Biochemist: The target is an ArsR-family regulatory protein from Thermoleophilum album: MSFSTEVRAVFLHGLADPSRLALVEQLADGSRRVSDLVDATGLTQSNVSRHLSCLWDCGLVERERHGREIHYRLVDGLDAVLSAVDSVLERTADRIMACPRYGALAARREAA

The starting antibody Fv, numbered sequentially along each chain, is: VH: EVQLEQSGAELMKPGASVKISCKATGYTSTFYDVEWIKQRPGHSLEWIGEIFLWDGDTYYNEKVKGKVTFTADASSNTAYMQLSSLTSEDSAVYYCARNYGKDQYWGQGTTLTVSS VL: DIELTQSPATLSVTPGDSVSLSCRASQSVDDALHWYQQKSHESPRLLIKYVDTRLSGIPSRFSGSGSGTDFTLSINSVETEDFGVYFCQQGKDPPPTFGGGTKLDIK

Backbone model:
């Protein structure tokens, strides 16, 4: 069964946020606490918590309380999405970064 | 080693606007948040908000909406805070800060004095 | 906003004394409670994050404890370099908020 273009676009749009994607990447290596994610990313605790809530609301992370701590992990399959992206980037990364429409300068303009 | 250097002290009149800068050196990535903190003489610290330097995404304390605007220049690794419609209540030292690894770095502070 | 109440406001001690500084939150902040030191004419410095985790270079005479609403910063054998103001800060609920501070003075 294939999903609609709309569902795929919404999914990919959600992962395109740089702060949120950085958190997904950190969680690909295993379960993490908010403090571990702050240490690893240079984001603030409030920024990390905001994006983790977004991921949790969309069912992209799971959480489990261990005493006073909450641990987050990726839902099954999301790490494989990152691997698939890397497979494409092996051939395309230089051109993507230099692209006048989607490269680093365009990304900064679009987000502003 | 990361260092945050803020712009110098400002003496301003009520009703004016001012822009304070915070430049990171010793690190070339812009993939981090900068926080801004206010300290009035004899008062505690007040969190103003934050900006993600890479794309300029911002989040403000509700209490400062309309007063404060954050911007960033990713090419120079510099964050800016603009305060508008200045009053004597804006007189304070303003700090920027960021996390790096397990540690936190602070700018030296920028003193703003607003007087008639 | 979560209010943090620090006590005492001022604490006068002789170097070598051991002290405890209190921070109480208006509601639970879980373990998202942090301690800062600010010496005269300096920027604040994060000493301890998440109740009890010391940052790099912070001497072991500093320790933190507590949970929920009641937190303590302990300094065993105060040194002359420790005098200044200590703030607690919560990071559980936006906006982050700070306590009013405890001034540690030489007696």
């Amino acid at each position: 069964m294939s999903f609609s273009t709309e569902v795929r676009a919404v999914f990919l749009h959600g992962l395109a946020d740089p702060s949120r994607l950085a958190l997904v990447e950190q969680l690909a290596d295993g379960s993490r606490r908010v403090s571990d994610l702050v240490d690893a990313t240079g984001l603030t605790q409030s920024n990390v918590s905001r994006h983790l809530s977004c991921l949790w609301d969309c069912g992209l992370v799971e959480r489990e309380r261990h005493g006073r701590e909450i641990h987050y992990r990726l839902v099954d399959g999301l790490d494989a999405v990152l691997s698939a992206v890397d497979s494409v980037l092996e051939r395309t990364a230089d051109r993507i970064m230099a692209c006048p429409r989607y490269g680093a300068l365009a990304a900064r303009r679009e987000a502003a | 080693e990361v260092q945050l250097e803020q712009s110098g002290a400002e003496l301003m009149k009520p009703g004016a606007s001012v822009k304070i800068s915070c430049k990171a050196t010793g690190y070339t990535s812009t993939f981090y948040d900068v926080e801004w903190i206010k300290q009035r003489p004899g008062h505690s610290l007040e969190w103003i908000g934050e900006i993600f330097l890479w794309d300029g995404d911002t989040y403000y304390n509700e209490k400062v909406k309309g007063k404060v605007t954050f911007t960033a220049d990713a090419s120079s690794n510099t964050a800016y805070m603009q305060l508008s419609s200045l009053t004597s209540e804006d007189s304070a030292v303003y700090y920027c800060a960021r996390n790096y690894g397990k540690d936190q770095y602070w700018g030296q502070g920028t003193t703003l004095t607003v007087s008639s | 906003d979560i209010e943090l109440t620090q006590s005492p406001a001022t604490l006068s001690v002789t170097p070598g004394d051991s002290v405890s500084l209190s921070c109480r939150a208006s509601q639970s902040v879980d373990d998202a409670l942090h301690w800062y030191q600010q010496k005269s004419h300096e920027s604040p410095r994060l000493l301890i994050k998440y109740v009890d985790t010391r940052l790099s270079g912070i001497p072991s005479r500093f320790s933190g404890s507590g949970s929920g609403t009641d937190f303590t910063l302990s300094i065993n054998s105060v040194e002359t370099e420790d005098f200044g103001v200590y703030f607690c800060q919560q990071g559980k609920d936006p906006p982050p908020t700070f306590g009013g501070g405890t001034k540690l003075d030489i007696k």

Structural biologist: All structures and binding outcomes here are computed predictions, and none has been measured.

Biochemist: Heavy Phe52, in CDR-H2, rests on target Leu43. Would Phe52Trp make a poorer binder?

Structural biologist: Yes, a far poorer one by prediction, with no reliable docked structure. The larger ring may not fit there.

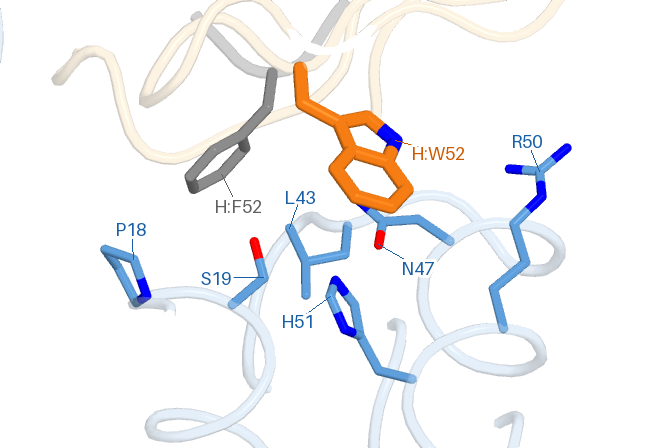
Heavy Phe52Trp near target Leu43, Asn47 and Arg50, with the old side chain gray, the new one orange and target residues blue. Each close-up shows one of several predicted models, with close polar atoms joined by dashes; the text goes by what most predictions agree on, which may be fewer bonds.

Biochemist: Heavy Gly101, in CDR-H3, grazes target Val38 and Asp39. Is Gly101Ala likely to harm binding?

Structural biologist: No, it is likely neutral. Alanine only brushes Asp39, so its methyl seems to add little. We keep glycine.

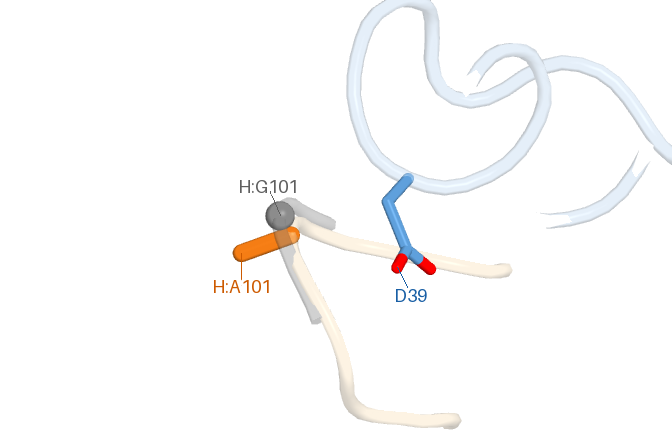
Heavy Gly101Ala beside target Asp39.

Biochemist: Light Tyr50, in CDR-L2, lies against target Ser35 and Gln45 and hydrogen-bonds to the latter. What do you predict for light Tyr50Trp with heavy Phe52Lys, at the target Leu43 contact?

Structural biologist: Complex formation is predicted to be disfavoured, and the docking is uncertain. A charge beside leucine or a bulkier ring could be responsible.

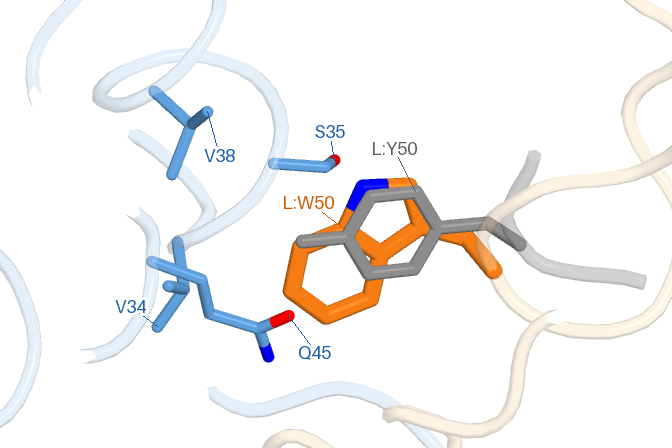
Light Tyr50Trp near target Val34, Ser35, Val38 and Gln45.

Biochemist: Heavy Asn99 touches target Val38 and Gly42 and hydrogen-bonds to the Leu43 backbone. Does heavy Asn99Asp/Gly101Asn, which also changes that grazing glycine, bind more or less avidly?

Structural biologist: Far less avidly, the prediction says, with no dependable placement. Aspartate lacks asparagine's hydrogen-bond donor and brings negative charge near target Asp39, though either substitution could be the cause.

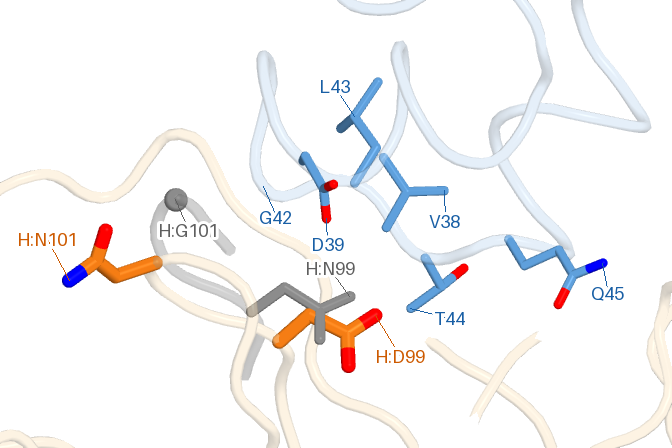
Heavy Asn99Asp/Gly101Asn near target Val38, Asp39, Gly42 and Leu43.

Biochemist: Light Asp52 forms a salt bridge with target Arg68. Is Asp52Glu a neutral change?

Structural biologist: Yes, it is predicted neutral, and we leave it out. That bridge disappears while another forms between heavy Asp55 and target Arg109, perhaps compensating.

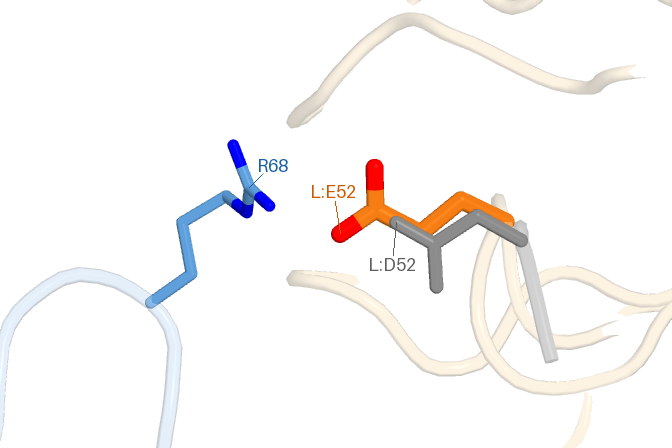
Light Asp52Glu beside target Arg68.

Biochemist: Heavy Phe31, in CDR-H1, covers target Pro18 and Ala22, and heavy Phe52 meets target Leu43. How does Phe31Trp/Phe52Ile compare with the working design?

Structural biologist: It probably underperforms by a wide margin, and no convincing complex emerges. Both residues stay hydrophobic, so shape may matter on this patch.

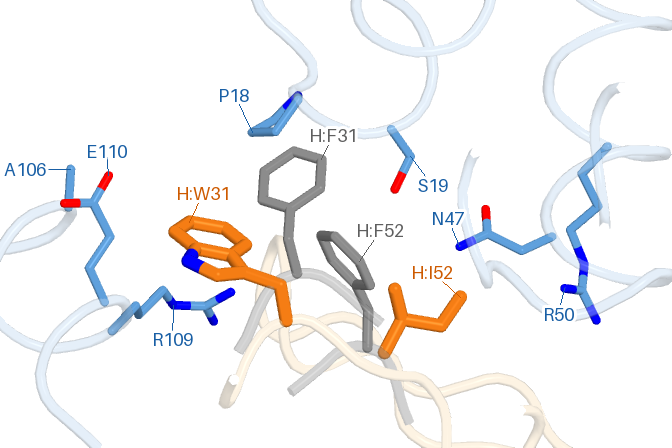
Heavy Phe31Trp/Phe52Ile near target Pro18, Ser19, Asn47 and Arg109.

Biochemist: Heavy Glu50 hydrogen-bonds to target Thr44 and pairs with target Arg50. Suppose we combine heavy Glu50Asp with light Tyr50Thr, at the target Ser35 and Gln45 contact. Is the binder poorer?

Structural biologist: No, it is predicted to be about as good. The shorter acid keeps both interactions, while threonine holds Ser35 but loses Gln45. The working design stays unchanged.

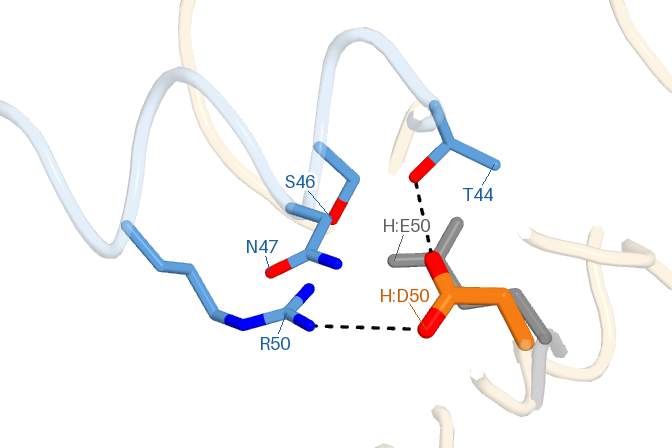
Heavy Glu50Asp near target Thr44, Ser46, Asn47 and Arg50.

Biochemist: Is light Tyr50Phe likely to be harmful, given the tyrosine's hydrogen bond to target Gln45?

Structural biologist: No, it is likely beneficial, and this becomes the working design. The bond goes, but the ring keeps Ser35 and Gln45 and adds target Val34, suggesting that nonpolar packing matters more here. Light Asp30 also gains a salt bridge to target Arg65.

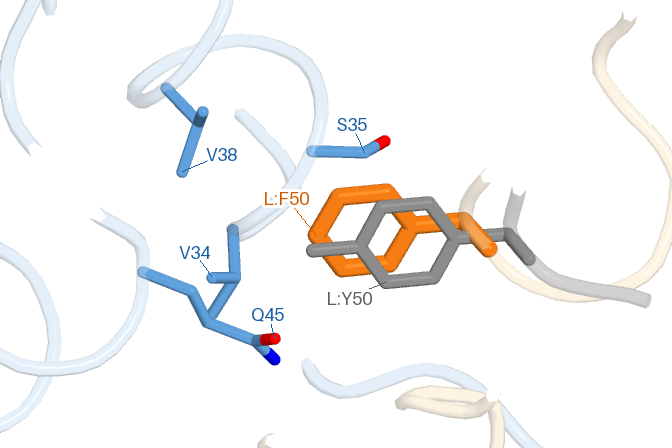
Light Tyr50Phe near target Val34, Ser35, Val38 and Gln45.

Biochemist: Heavy Gly56, in CDR-H2, has no lasting contact with the target. What would Gly56Ile do to complex formation?

Structural biologist: It is predicted to leave it unaffected. Isoleucine finds no steady partner either, so glycine stays.

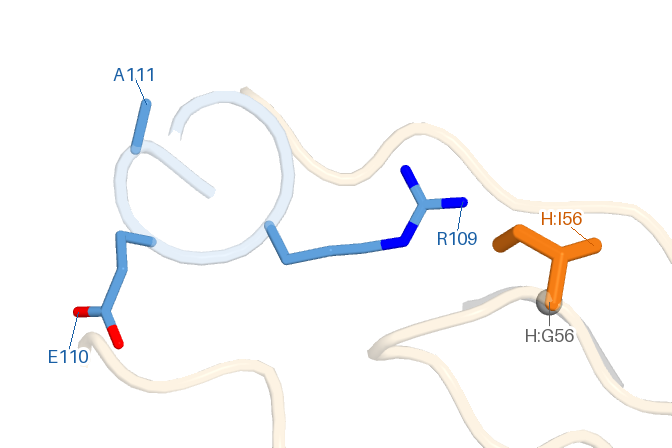
Heavy Gly56Ile with target Arg109, Glu110 and Ala111.

Biochemist: In CDR-L1, light Ala32 just reaches target Gln45, and light Leu33 makes no steady contact. Does Ala32Leu/Leu33Phe bind more or less avidly?

Structural biologist: More avidly in the prediction, so both are carried forward. Leucine settles against target Val34 and Gln45, plausibly filling space that alanine leaves empty. Light Phe33 stays off the target, but we cannot divide the credit.

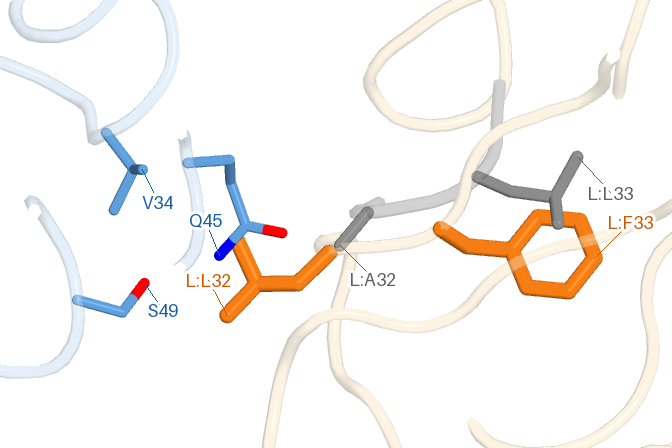
Light Ala32Leu/Leu33Phe near target Val34, Gln45 and Ser49.

Biochemist: Light His34 hydrogen-bonds to target Gln45, and heavy Gly101 still skims target Val38 and Asp39. Is heavy Gly101Lys with light His34Asn neutral?

Structural biologist: Yes, predicted neutral, and neither is kept. Asparagine preserves the hydrogen bond, and lysine hardly reaches Asp39, forming no salt bridge.

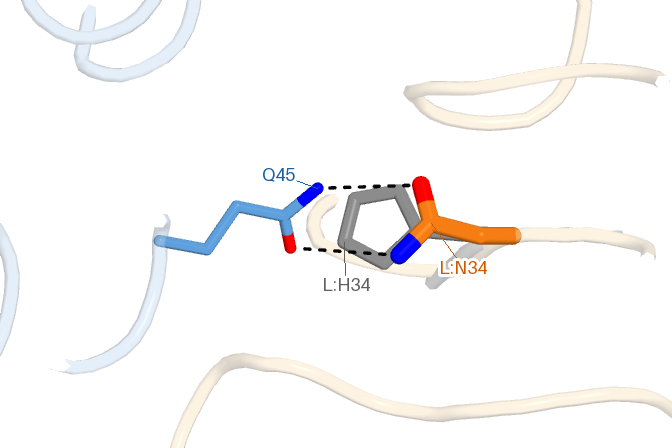
Light His34Asn beside target Gln45.

Biochemist: Heavy Trp54 contacts target Pro18, Leu105 and Arg109, with a backbone hydrogen bond to the last. Heavy Tyr59 leans on target Arg50. How do you rate Trp54Phe/Tyr59Phe?

Structural biologist: It probably outperforms the working design, and replaces it. Both rings keep their packing partners, although the bond to Arg109 goes, and light Phe50 now reaches target Val38. Smaller, less polar rings may seat better, but the contacts don't clearly explain the gain or assign it to either substitution.

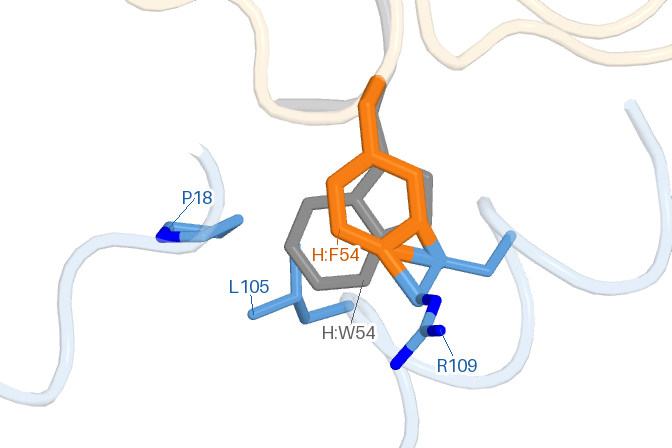
Heavy Trp54Phe near target Pro18, Leu105 and Arg109.

Biochemist: Heavy Asp33 hydrogen-bonds to target Asn47 and the Thr44 backbone. Light Asp31 touches target Arg68 and Glu69, bonding backbone to backbone with Arg68. Would heavy Asp33Tyr with light Asp31Ser make a poorer binder?

Structural biologist: Yes, a poorer one is predicted. Tyrosine keeps the Asn47 bond but loses the one to Thr44. Serine bonds to Glu69, removing a clash of like charges, yet lets go of Arg68. Either loss could matter.

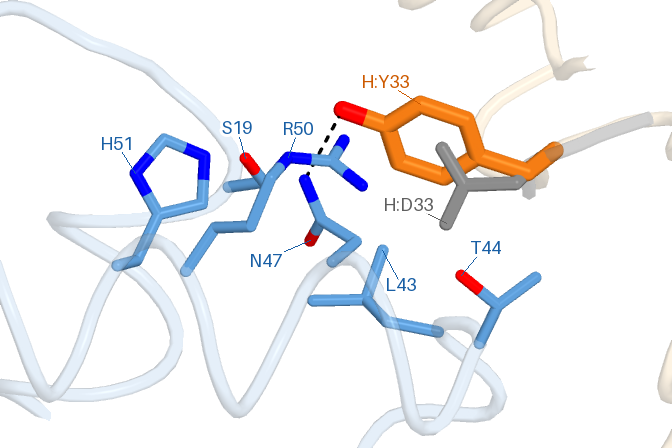
Heavy Asp33Tyr near target Leu43, Thr44 and Asn47.

Biochemist: Light Asp30 pairs with target Arg65 and touches Ile70, while heavy Ser29 grazes target Ala112. Is heavy Ser29Phe with light Asp30Ser likely to be harmful?

Structural biologist: Yes, likely very harmful, with no trustworthy docking. Serine cannot form the salt bridge, and the added ring may disturb CDR-H1.

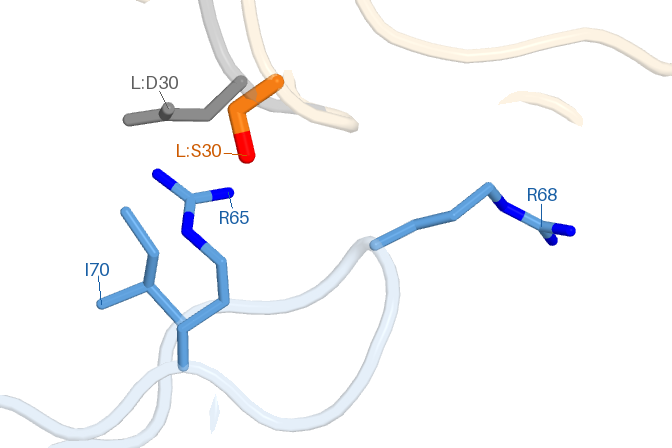
Light Asp30Ser near target Arg65, Arg68 and Ile70.

Biochemist: Heavy Phe54 sits on target Pro18, Leu105 and Arg109, and light Asp31 on target Arg68 and Glu69. What is your prediction for heavy Phe54Glu with light Asp31Arg?

Structural biologist: Complex formation is predicted to be strongly disfavoured, and the placement is unreliable. Glutamate may suit the proline and leucine poorly, or Arg68 may repel the new arginine.

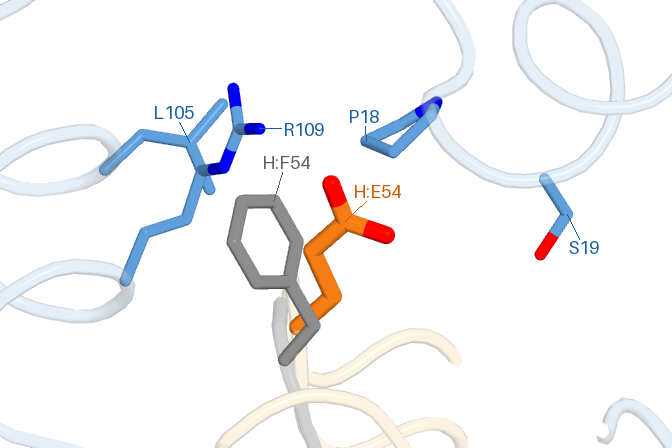
Heavy Phe54Glu, laid onto the earlier design's pose, near target Pro18, Leu105 and Arg109.

Biochemist: Heavy Thr30 brushes target Arg108 and Ala112. Does heavy Thr30Ile with light Asp30Ser, at the bridge to target Arg65, bind more or less avidly?

Structural biologist: Less avidly, by prediction. Neither new residue holds the target, and light Asp31 loses target Arg68 and Glu69. Both variants with light Asp30Ser fall behind, suggesting that the acid anchors CDR-L1, though neither tests it alone.

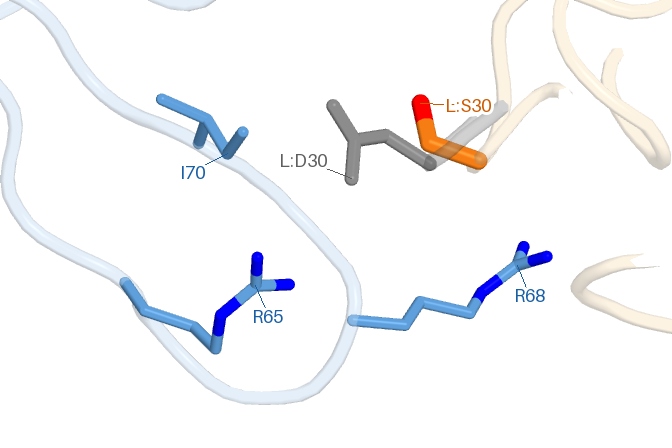
Light Asp30Ser with target Arg65, Arg68 and Ile70.

Biochemist: Heavy Phe59 rests on target Arg50, and light Leu32 on target Val34 and Gln45. Is heavy Phe59Tyr with light Leu32Lys neutral?

Structural biologist: No, it is predicted to be very detrimental, with no well-defined complex. Earlier designs accommodate that tyrosine, so I suspect the lysine, which would put a charge against valine.

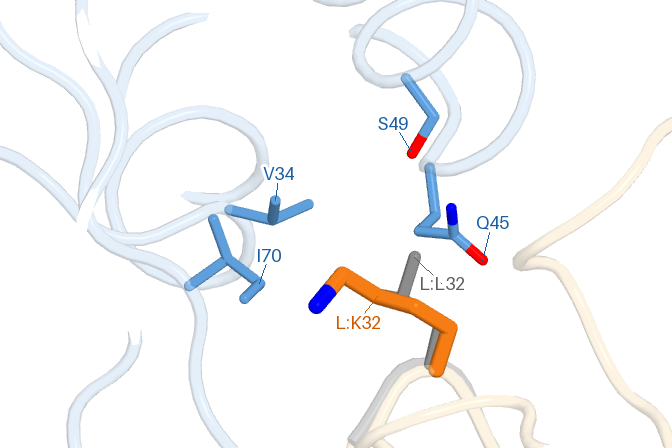
Light Leu32Lys, laid onto the earlier design's pose, near target Val34 and Gln45.

Biochemist: Heavy Phe31 covers target Pro18 and Ala22, and light Val51 touches target Arg68. How does heavy Phe31Val with light Val51Gln compare?

Structural biologist: It probably falls far short of the working design. Glutamine retains Arg68, but heavy Val31 loses both partners and only skims target Thr41. The missing ring is the likelier cause.

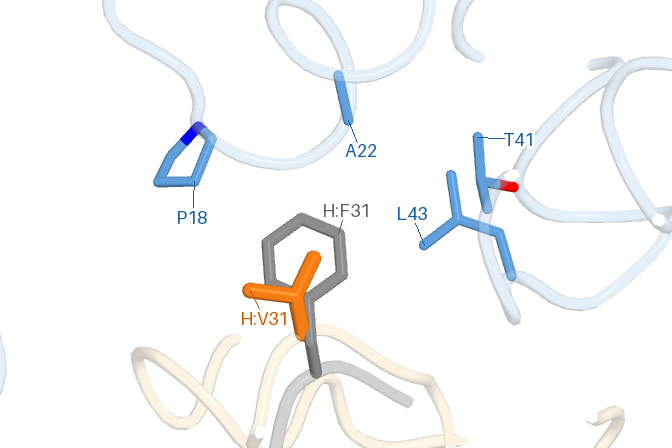
Heavy Phe31Val near target Pro18, Ala22, Thr41 and Leu43.

Biochemist: Which design is best overall?

Structural biologist: The one with heavy Trp54Phe/Tyr59Phe and light Ala32Leu/Leu33Phe/Tyr50Phe. It is predicted to bind far better than the start, with moderate confidence in the interface: VH: EVQLEQSGAELMKPGASVKISCKATGYTSTFYDVEWIKQRPGHSLEWIGEIFLFDGDTFYNEKVKGKVTFTADASSNTAYMQLSSLTSEDSAVYYCARNYGKDQYWGQGTTLTVSS VL: DIELTQSPATLSVTPGDSVSLSCRASQSVDDLFHWYQQKSHESPRLLIKFVDTRLSGIPSRFSGSGSGTDFTLSINSVETEDFGVYFCQQGKDPPPTFGGGTKLDIK

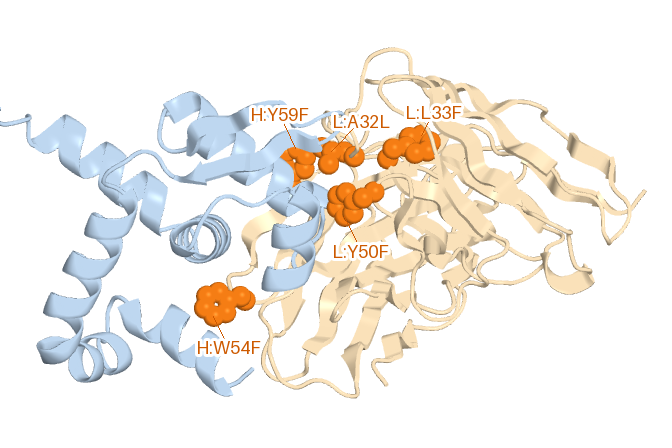
The final complex, with the target pale blue, the binder pale orange and side chains that differ from the start as orange spheres.

Biochemist: What does this target want from a binder?

Structural biologist: The predictions favour well-fitted nonpolar side chains on two patches. Heavy Phe31, Phe52 and Phe54 cover target Pro18, Ala22, Leu43 and Leu105, while light Leu32 and Phe50 gather around target Val34 and Gln45. Heavy Phe59 adds a ring against target Arg50.

They also favour keeping the polar anchors: acids at heavy 33 and 50 for target Thr44, Asn47 and Arg50, heavy Asn99 for the target Leu43 backbone, a hydrogen-bonding residue at light 34 for target Gln45, and light Asp30 and Asp31 for target Arg65 and Arg68.

They argue against tryptophan at heavy 52 and, less certainly because those substitutions come in pairs, against charges on the nonpolar patches, resizing heavy Phe31 or removing those anchors. Larger side chains at heavy 56 and 101 bring no predicted gain.